Side-chain changes in a minibinder against a bacterial cytochrome c

Target, a bacterial cytochrome c (mono- and diheme variants): MSRRCLIVLAGVLATSASTAQVPSPLDPATVEAGRAIYGENCVACHGERGQGAENWRQPDENGNLPPPPHDASGHAWRHPDAVLYHMVLDGWRDPFNKMEDLTMPPFEGVLEPREIRAVLIYVKTLWTPEQRAAQAEESRDRPFPDEAHTPVGHGRP

Starting binder, 85 residues: MTIEEIVLKLMKENEKQLNKAKELIKESKDDKEFLKKLLEFLKEELKDYLSKGFRPEDIFLDGIYRYFPDAYEKFYKIVKEIEKE

The site consists largely of loops, with some helical surface. In the starting complex, binder Leu10, Met11, Tyr49, Phe54 and Ile59 cover a hydrophobic patch that includes target Met87, Trp92, Pro95 and Phe96. Binder Asp62 hydrogen-bonds to target His75 and His79, while binder Tyr65 and Arg66 lie against target Trp56 and Arg57. Binder Asp58 forms a salt bridge with target Arg142.

Every structure and every effect on binding described here comes from computation, not experiment. Each trial makes a change to the parent, meaning the best design so far.

1. Y65F and predicted binding to the target: no clear shift. In the binder's fourth helix, Tyr65 rests against target Trp56, Arg57, Gly74 and His75. Phenylalanine keeps these contacts and a backbone hydrogen bond to Arg57, losing only the side-chain hydrogen bond to that residue. The ring therefore seems to matter more than the hydroxyl. The parent keeps Tyr65.

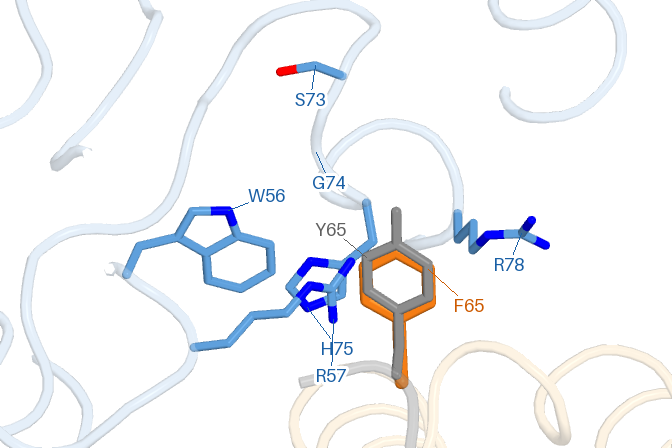
Y65F, with the old side chain in gray, the new one in orange, and target residues including Trp56, Arg57, Gly74 and His75 in blue. In every panel, a dashed line is a polar contact in that particular model; a bond that most other predictions lack is treated as absent in the text.

2. Y67R, in the binder's fourth helix, is predicted to favor binding to the target. Tyrosine touches target Asp94 and hydrogen-bonds to it, whereas arginine forms a salt bridge with Asp94 and also reaches target Leu65. Elsewhere, binder Gln17 gains contacts with target Pro95 and Phe96, and binder Arg66 moves a hydrogen bond from the backbone of target Trp56 to that of Pro66. Arginine's long stem and broad charged tip plausibly suit a spot with both nonpolar and polar neighbors. Y67R is carried forward.

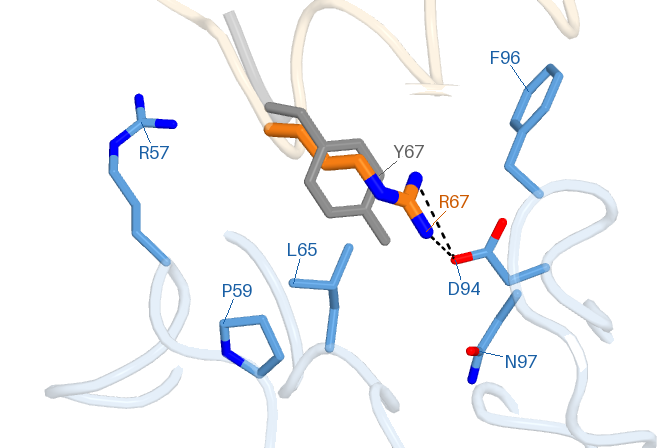
Y67R near target Arg57, Pro59, Leu65 and Asp94.

3. In models of the complex, the E45D variant binds about as favorably as the parent. Neither glutamate nor aspartate makes a lasting target contact from this position in the binder's third helix. Shortening the side chain while keeping its charge probably alters little that the target encounters. Glu45 stays.

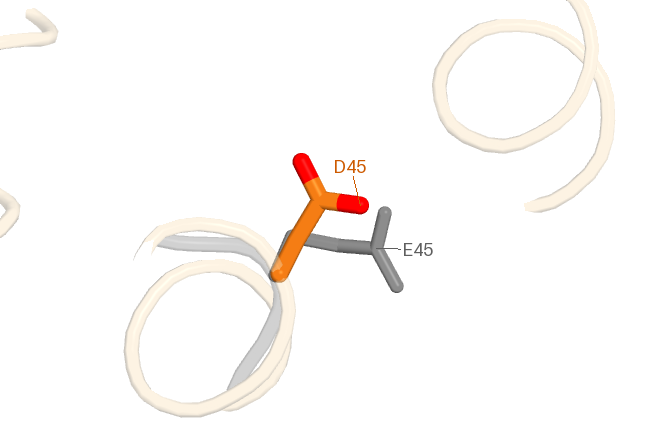
E45D, with no target residue close enough to be drawn.

4. R67K, compared with the parent, is predicted to reduce affinity for the target. Lysine retains both the salt bridge to target Asp94 and the contact with target Leu65, so the local contacts do not explain the drop. Farther away, a few contacts form, while binder Lys52 loses its backbone hydrogen bond to target His86 and binder Lys80 its salt bridge to target Glu138. Positive charge alone appears insufficient, and the shape of arginine's guanidinium group may count. Arg67 stays.

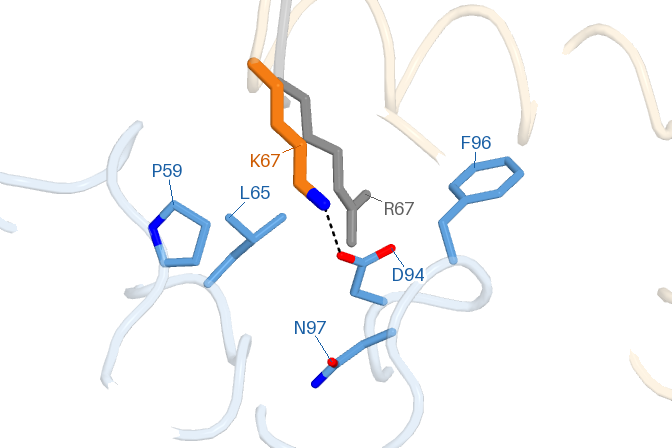
R67K beside target Pro59, Leu65, Asp94 and Phe96.

5. N14D and predicted binding to the target: the direction is downward. Asn14, in the loop after the binder's first helix, only grazes target Pro95, and aspartate makes similarly faint contact with target Lys98. Nearby, binder Gln17 loses its hydrogen bond to the backbone of target Pro95 and its contact with Phe96. The new charge, or the loss of the amide's hydrogen-bond donor, may unsettle this stretch of the binder. The change is dropped.

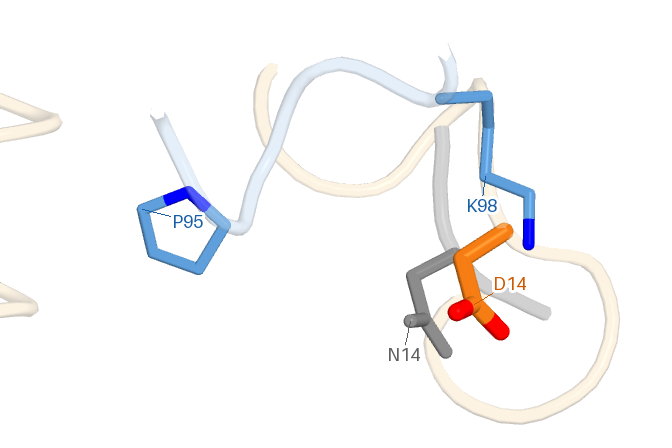
N14D with target Pro95 and Lys98.

6. Y65F, now made alongside Arg67, has a neutral influence on modelled binding. Either ring sits against target Trp56, Gly74 and His75, and phenylalanine also touches target Arg78 without evident benefit. As in trial 1, the hydroxyl looks dispensable, but its removal brings no gain. Tyr65 is retained.

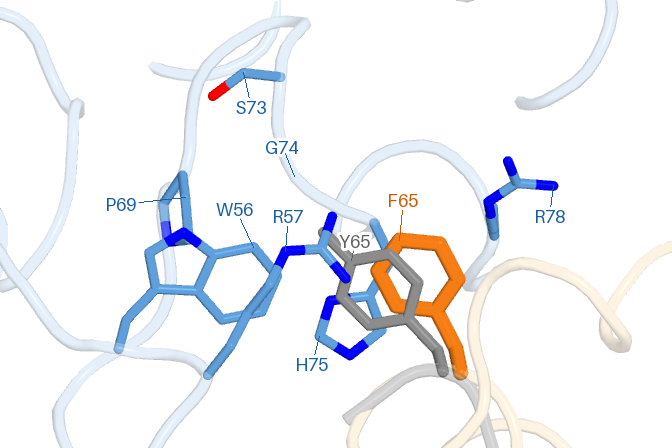
Y65F among target Trp56, Arg57, Gly74, His75 and Arg78.

7. In the computed complex, the Y49H variant binds about as well as the parent. From the binder's third helix, Tyr49 leans on target Trp92 and hydrogen-bonds to the backbone of target Arg93. Histidine does both and also touches target Pro95. A smaller ring that can still donate a hydrogen bond appears to fill the same role. The parent is unchanged.

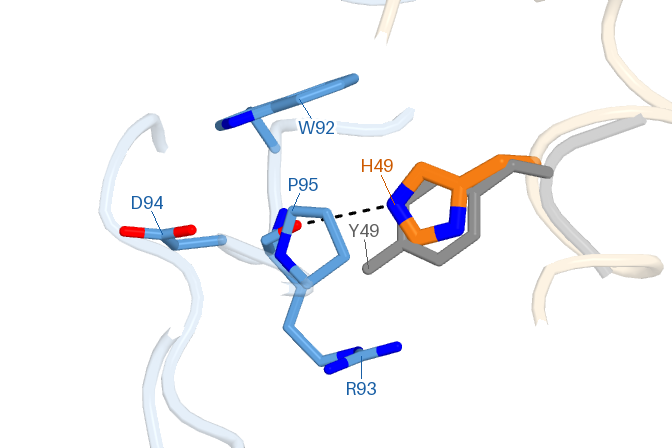
Y49H next to target Trp92, Arg93, Asp94 and Pro95.

8. P69N, compared with the parent, is predicted to preserve affinity. Pro69, in the binder's fifth helix, lies against target Arg57, and asparagine adds a hydrogen bond to that contact. The bond may do little more than replace those the two side chains would otherwise make with water. Pro69 stays.

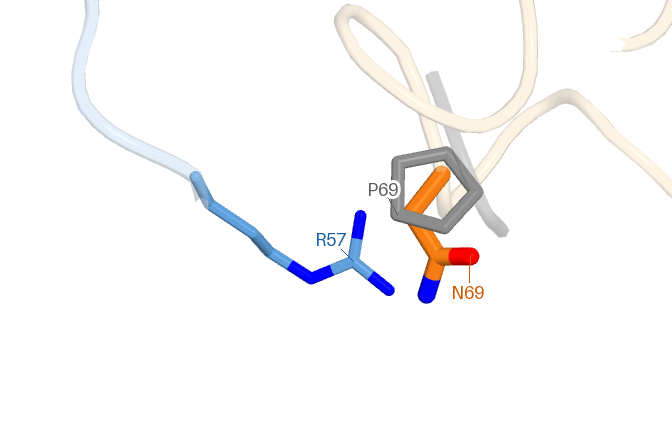
P69N beside target Arg57.

9. I59V and predicted binding to the target: no clear movement. Ile59, in the binder's fourth helix, nestles against target Trp92, Pro95 and Phe96. Valine is one carbon smaller but still reaches each of them, which probably explains why this parent tolerates it. Ile59 is retained.

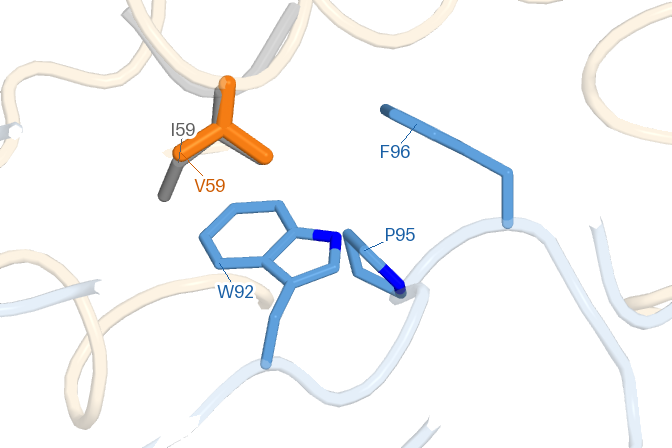
I59V with target Trp92, Pro95 and Phe96.

10. Q17K, in the binder's second helix, favors binding in the prediction. Glutamine hydrogen-bonds to the backbone of target Pro95 and touches Phe96. Lysine keeps both interactions and also lies against Pro95 itself. Its longer aliphatic stem may fit this nonpolar loop well enough to outweigh the nearby positive charge of target Arg93, as well as the contacts that binder Lys52 loses at target His86 and Asp90. Q17K joins Y67R in the parent.

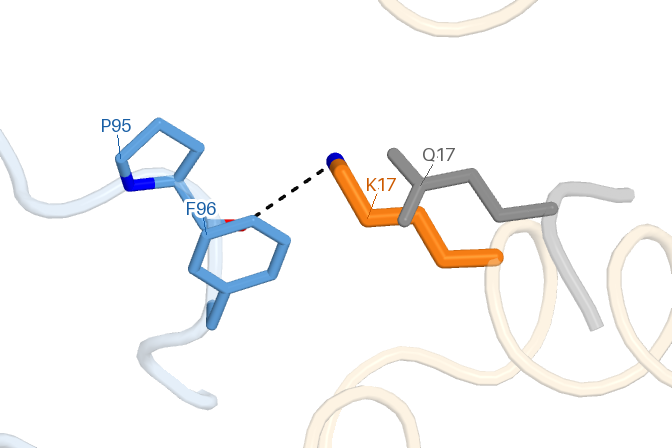
Q17K alongside target Pro95 and Phe96.

11. In models of the complex, the G63E variant binds more favorably than the parent. Gly63, in the binder's fourth helix, scarcely reaches target Phe96, whereas glutamate rests against the ring despite bringing negative charge close to target Asp94. The surrounding contacts rearrange: binder Arg55 gains a salt bridge to target Asp141, binder Asp62 gains one to target Arg78, and binder Arg67 loses its bridge to Asp94. The benefit could come from the added packing, the new charge pairs or glutamate's greater preference for helices, and this trial cannot separate them. G63E is carried forward.

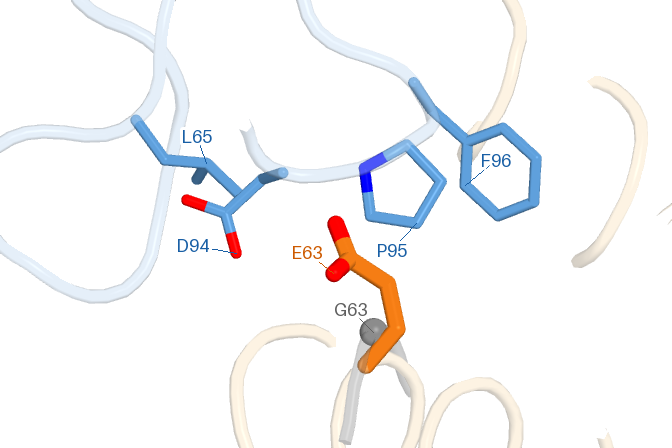
G63E near target Leu65, Asp94, Pro95 and Phe96.

12. R67Y, compared with the parent, is predicted to reduce affinity sharply. Arg67 now lies along target Pro59 and Leu65 and makes a backbone hydrogen bond to target Gln58. Restoring tyrosine trades all of these for a hydrogen bond to target Asp94, and binder Lys17 also loses its bond to the backbone of target Pro95. Since Arg67 has no salt bridge in this parent, its advantage probably owes much to its fit against the loop around Leu65. That agrees with the failure of lysine's charge to substitute for it in trial 4. Arg67 stays.

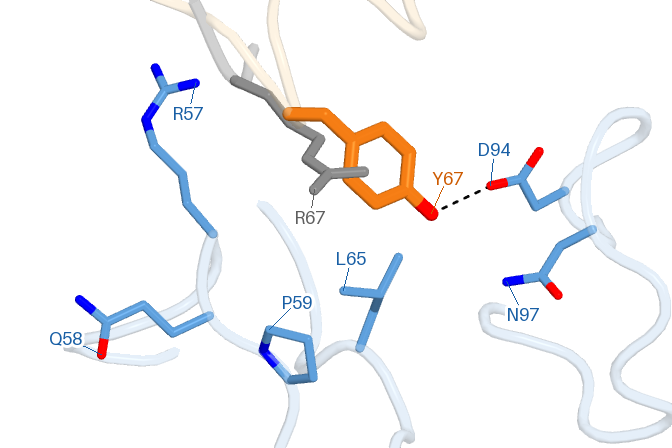
R67Y with target Gln58, Pro59, Leu65 and Asp94.

13. K52Y and predicted binding to the target: essentially level. In the loop after the binder's third helix, Lys52 touches target His86 and, in this parent, forms a salt bridge with Asp90. Tyrosine gives up the charge pair, spreads over target His86, Met87, Asp90 and Trp92, and hydrogen-bonds to the backbone of Gly91. Meanwhile, binder Phe54 parts from target His86 and binder Lys17 loses its hydrogen bond to target Pro95. Gains and losses appear to cancel, and the parent keeps Lys52.

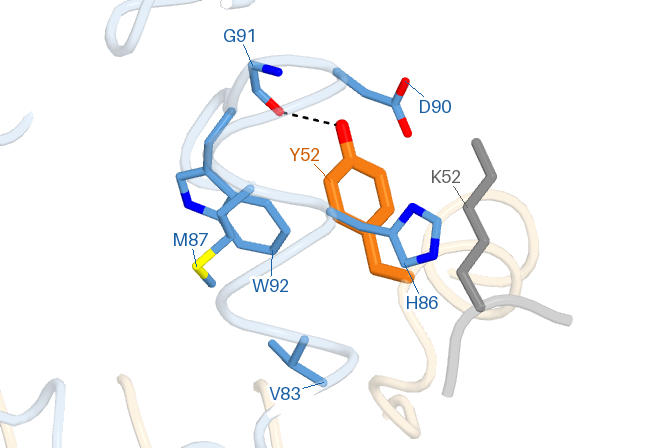
K52Y among target His86, Met87, Asp90, Gly91 and Trp92.

14. I59V, now made alongside Lys17 and Glu63, strongly disfavors modelled binding. Here isoleucine touches target Trp92 and Pro95, but valine reaches only Pro95. Binder Arg55 also loses its salt bridge to target Asp141. Valine kept the Trp92 contact when it was tolerated in trial 9, so losing that contact is a plausible cause of the drop. A substitution that is neutral in one parent can thus be costly in another. Ile59 stays.

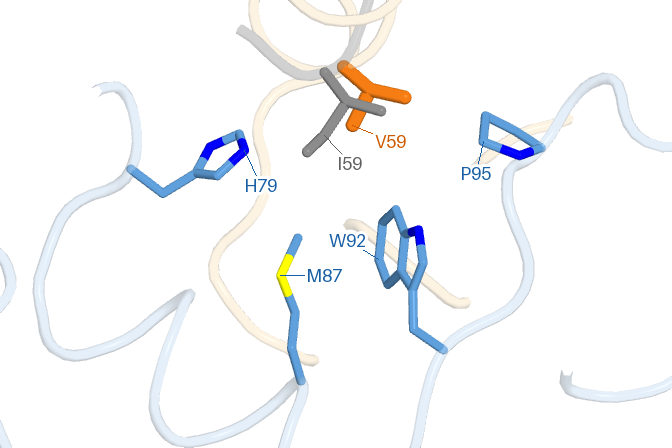
I59V near target His79, Met87, Trp92 and Pro95.

15. In the computed complex, the E63I variant binds far less favorably than the parent. Isoleucine removes the like-charge pairing with target Asp94 and touches target Trp92, Asp94 and Pro95 in addition to Phe96. However, the binder shifts on the target. Although some contacts form elsewhere, binder Glu13 leaves target Gly63 and binder Lys17 loses its hydrogen bond to target Pro95. A side chain that branches close to the backbone may force a poorer overall fit where flexible glutamate can be accommodated. The change is dropped.

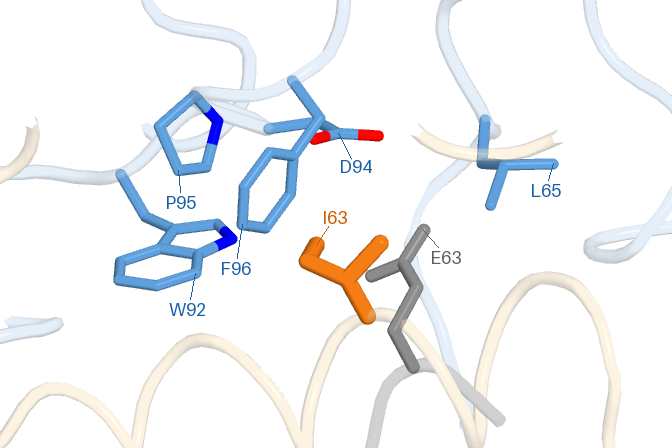
E63I beside target Leu65, Trp92, Asp94, Pro95 and Phe96.

The best design overall is the one from trial 11, which carries Q17K, G63E and Y67R. It is predicted to bind far better than the starting design, and its interface is modelled with confidence.

Final binder: MTIEEIVLKLMKENEKKLNKAKELIKESKDDKEFLKKLLEFLKEELKDYLSKGFRPEDIFLDEIYRRFPDAYEKFYKIVKEIEKE

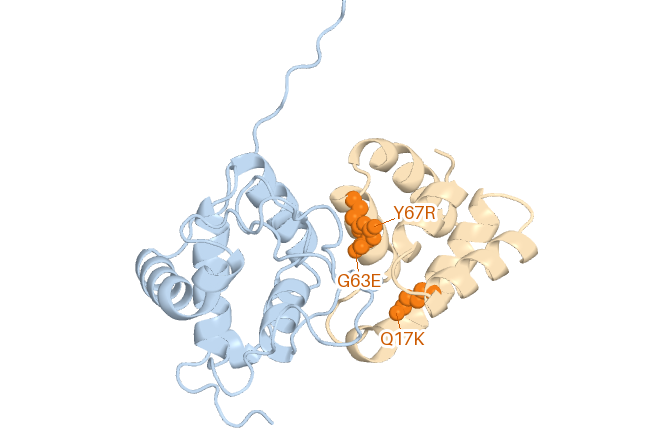
The whole final complex, with the target in pale blue, the binder in pale orange and the side chains changed by Q17K, G63E and Y67R as orange spheres.

For this target, the predictions favor a binder that covers the hydrophobic patch and surrounds it with polar side chains. Binder Leu10, Met11, Leu46, Tyr49, Phe54 and Ile59 supply the cover, with isoleucine preferred at 59, apparently for its reach to target Trp92. Binder Asp58 pairs with target Arg142, binder Asp62 engages target His75, Arg78 and His79, and binder Arg66 spans target Trp56, Arg57 and Asp94. Of all these binder positions, only 49 and 59 are varied, so the roles of the others rest on modelled contacts alone.

The predicted gains come from long, flexible, charged side chains that also lie against nonpolar surface: lysine at binder position 17 on target Pro95 and Phe96, glutamate at 63 on target Phe96, and arginine at 67 on target Pro59 and Leu65. In the parents tested, the binder tolerates aspartate at 45, histidine at 49, tyrosine at 52, phenylalanine at 65 and asparagine at 69, none with a clear benefit. The predictions argue against aspartate at 14, isoleucine at 63, lysine or tyrosine at 67, and valine at 59 once Lys17 and Glu63 are present.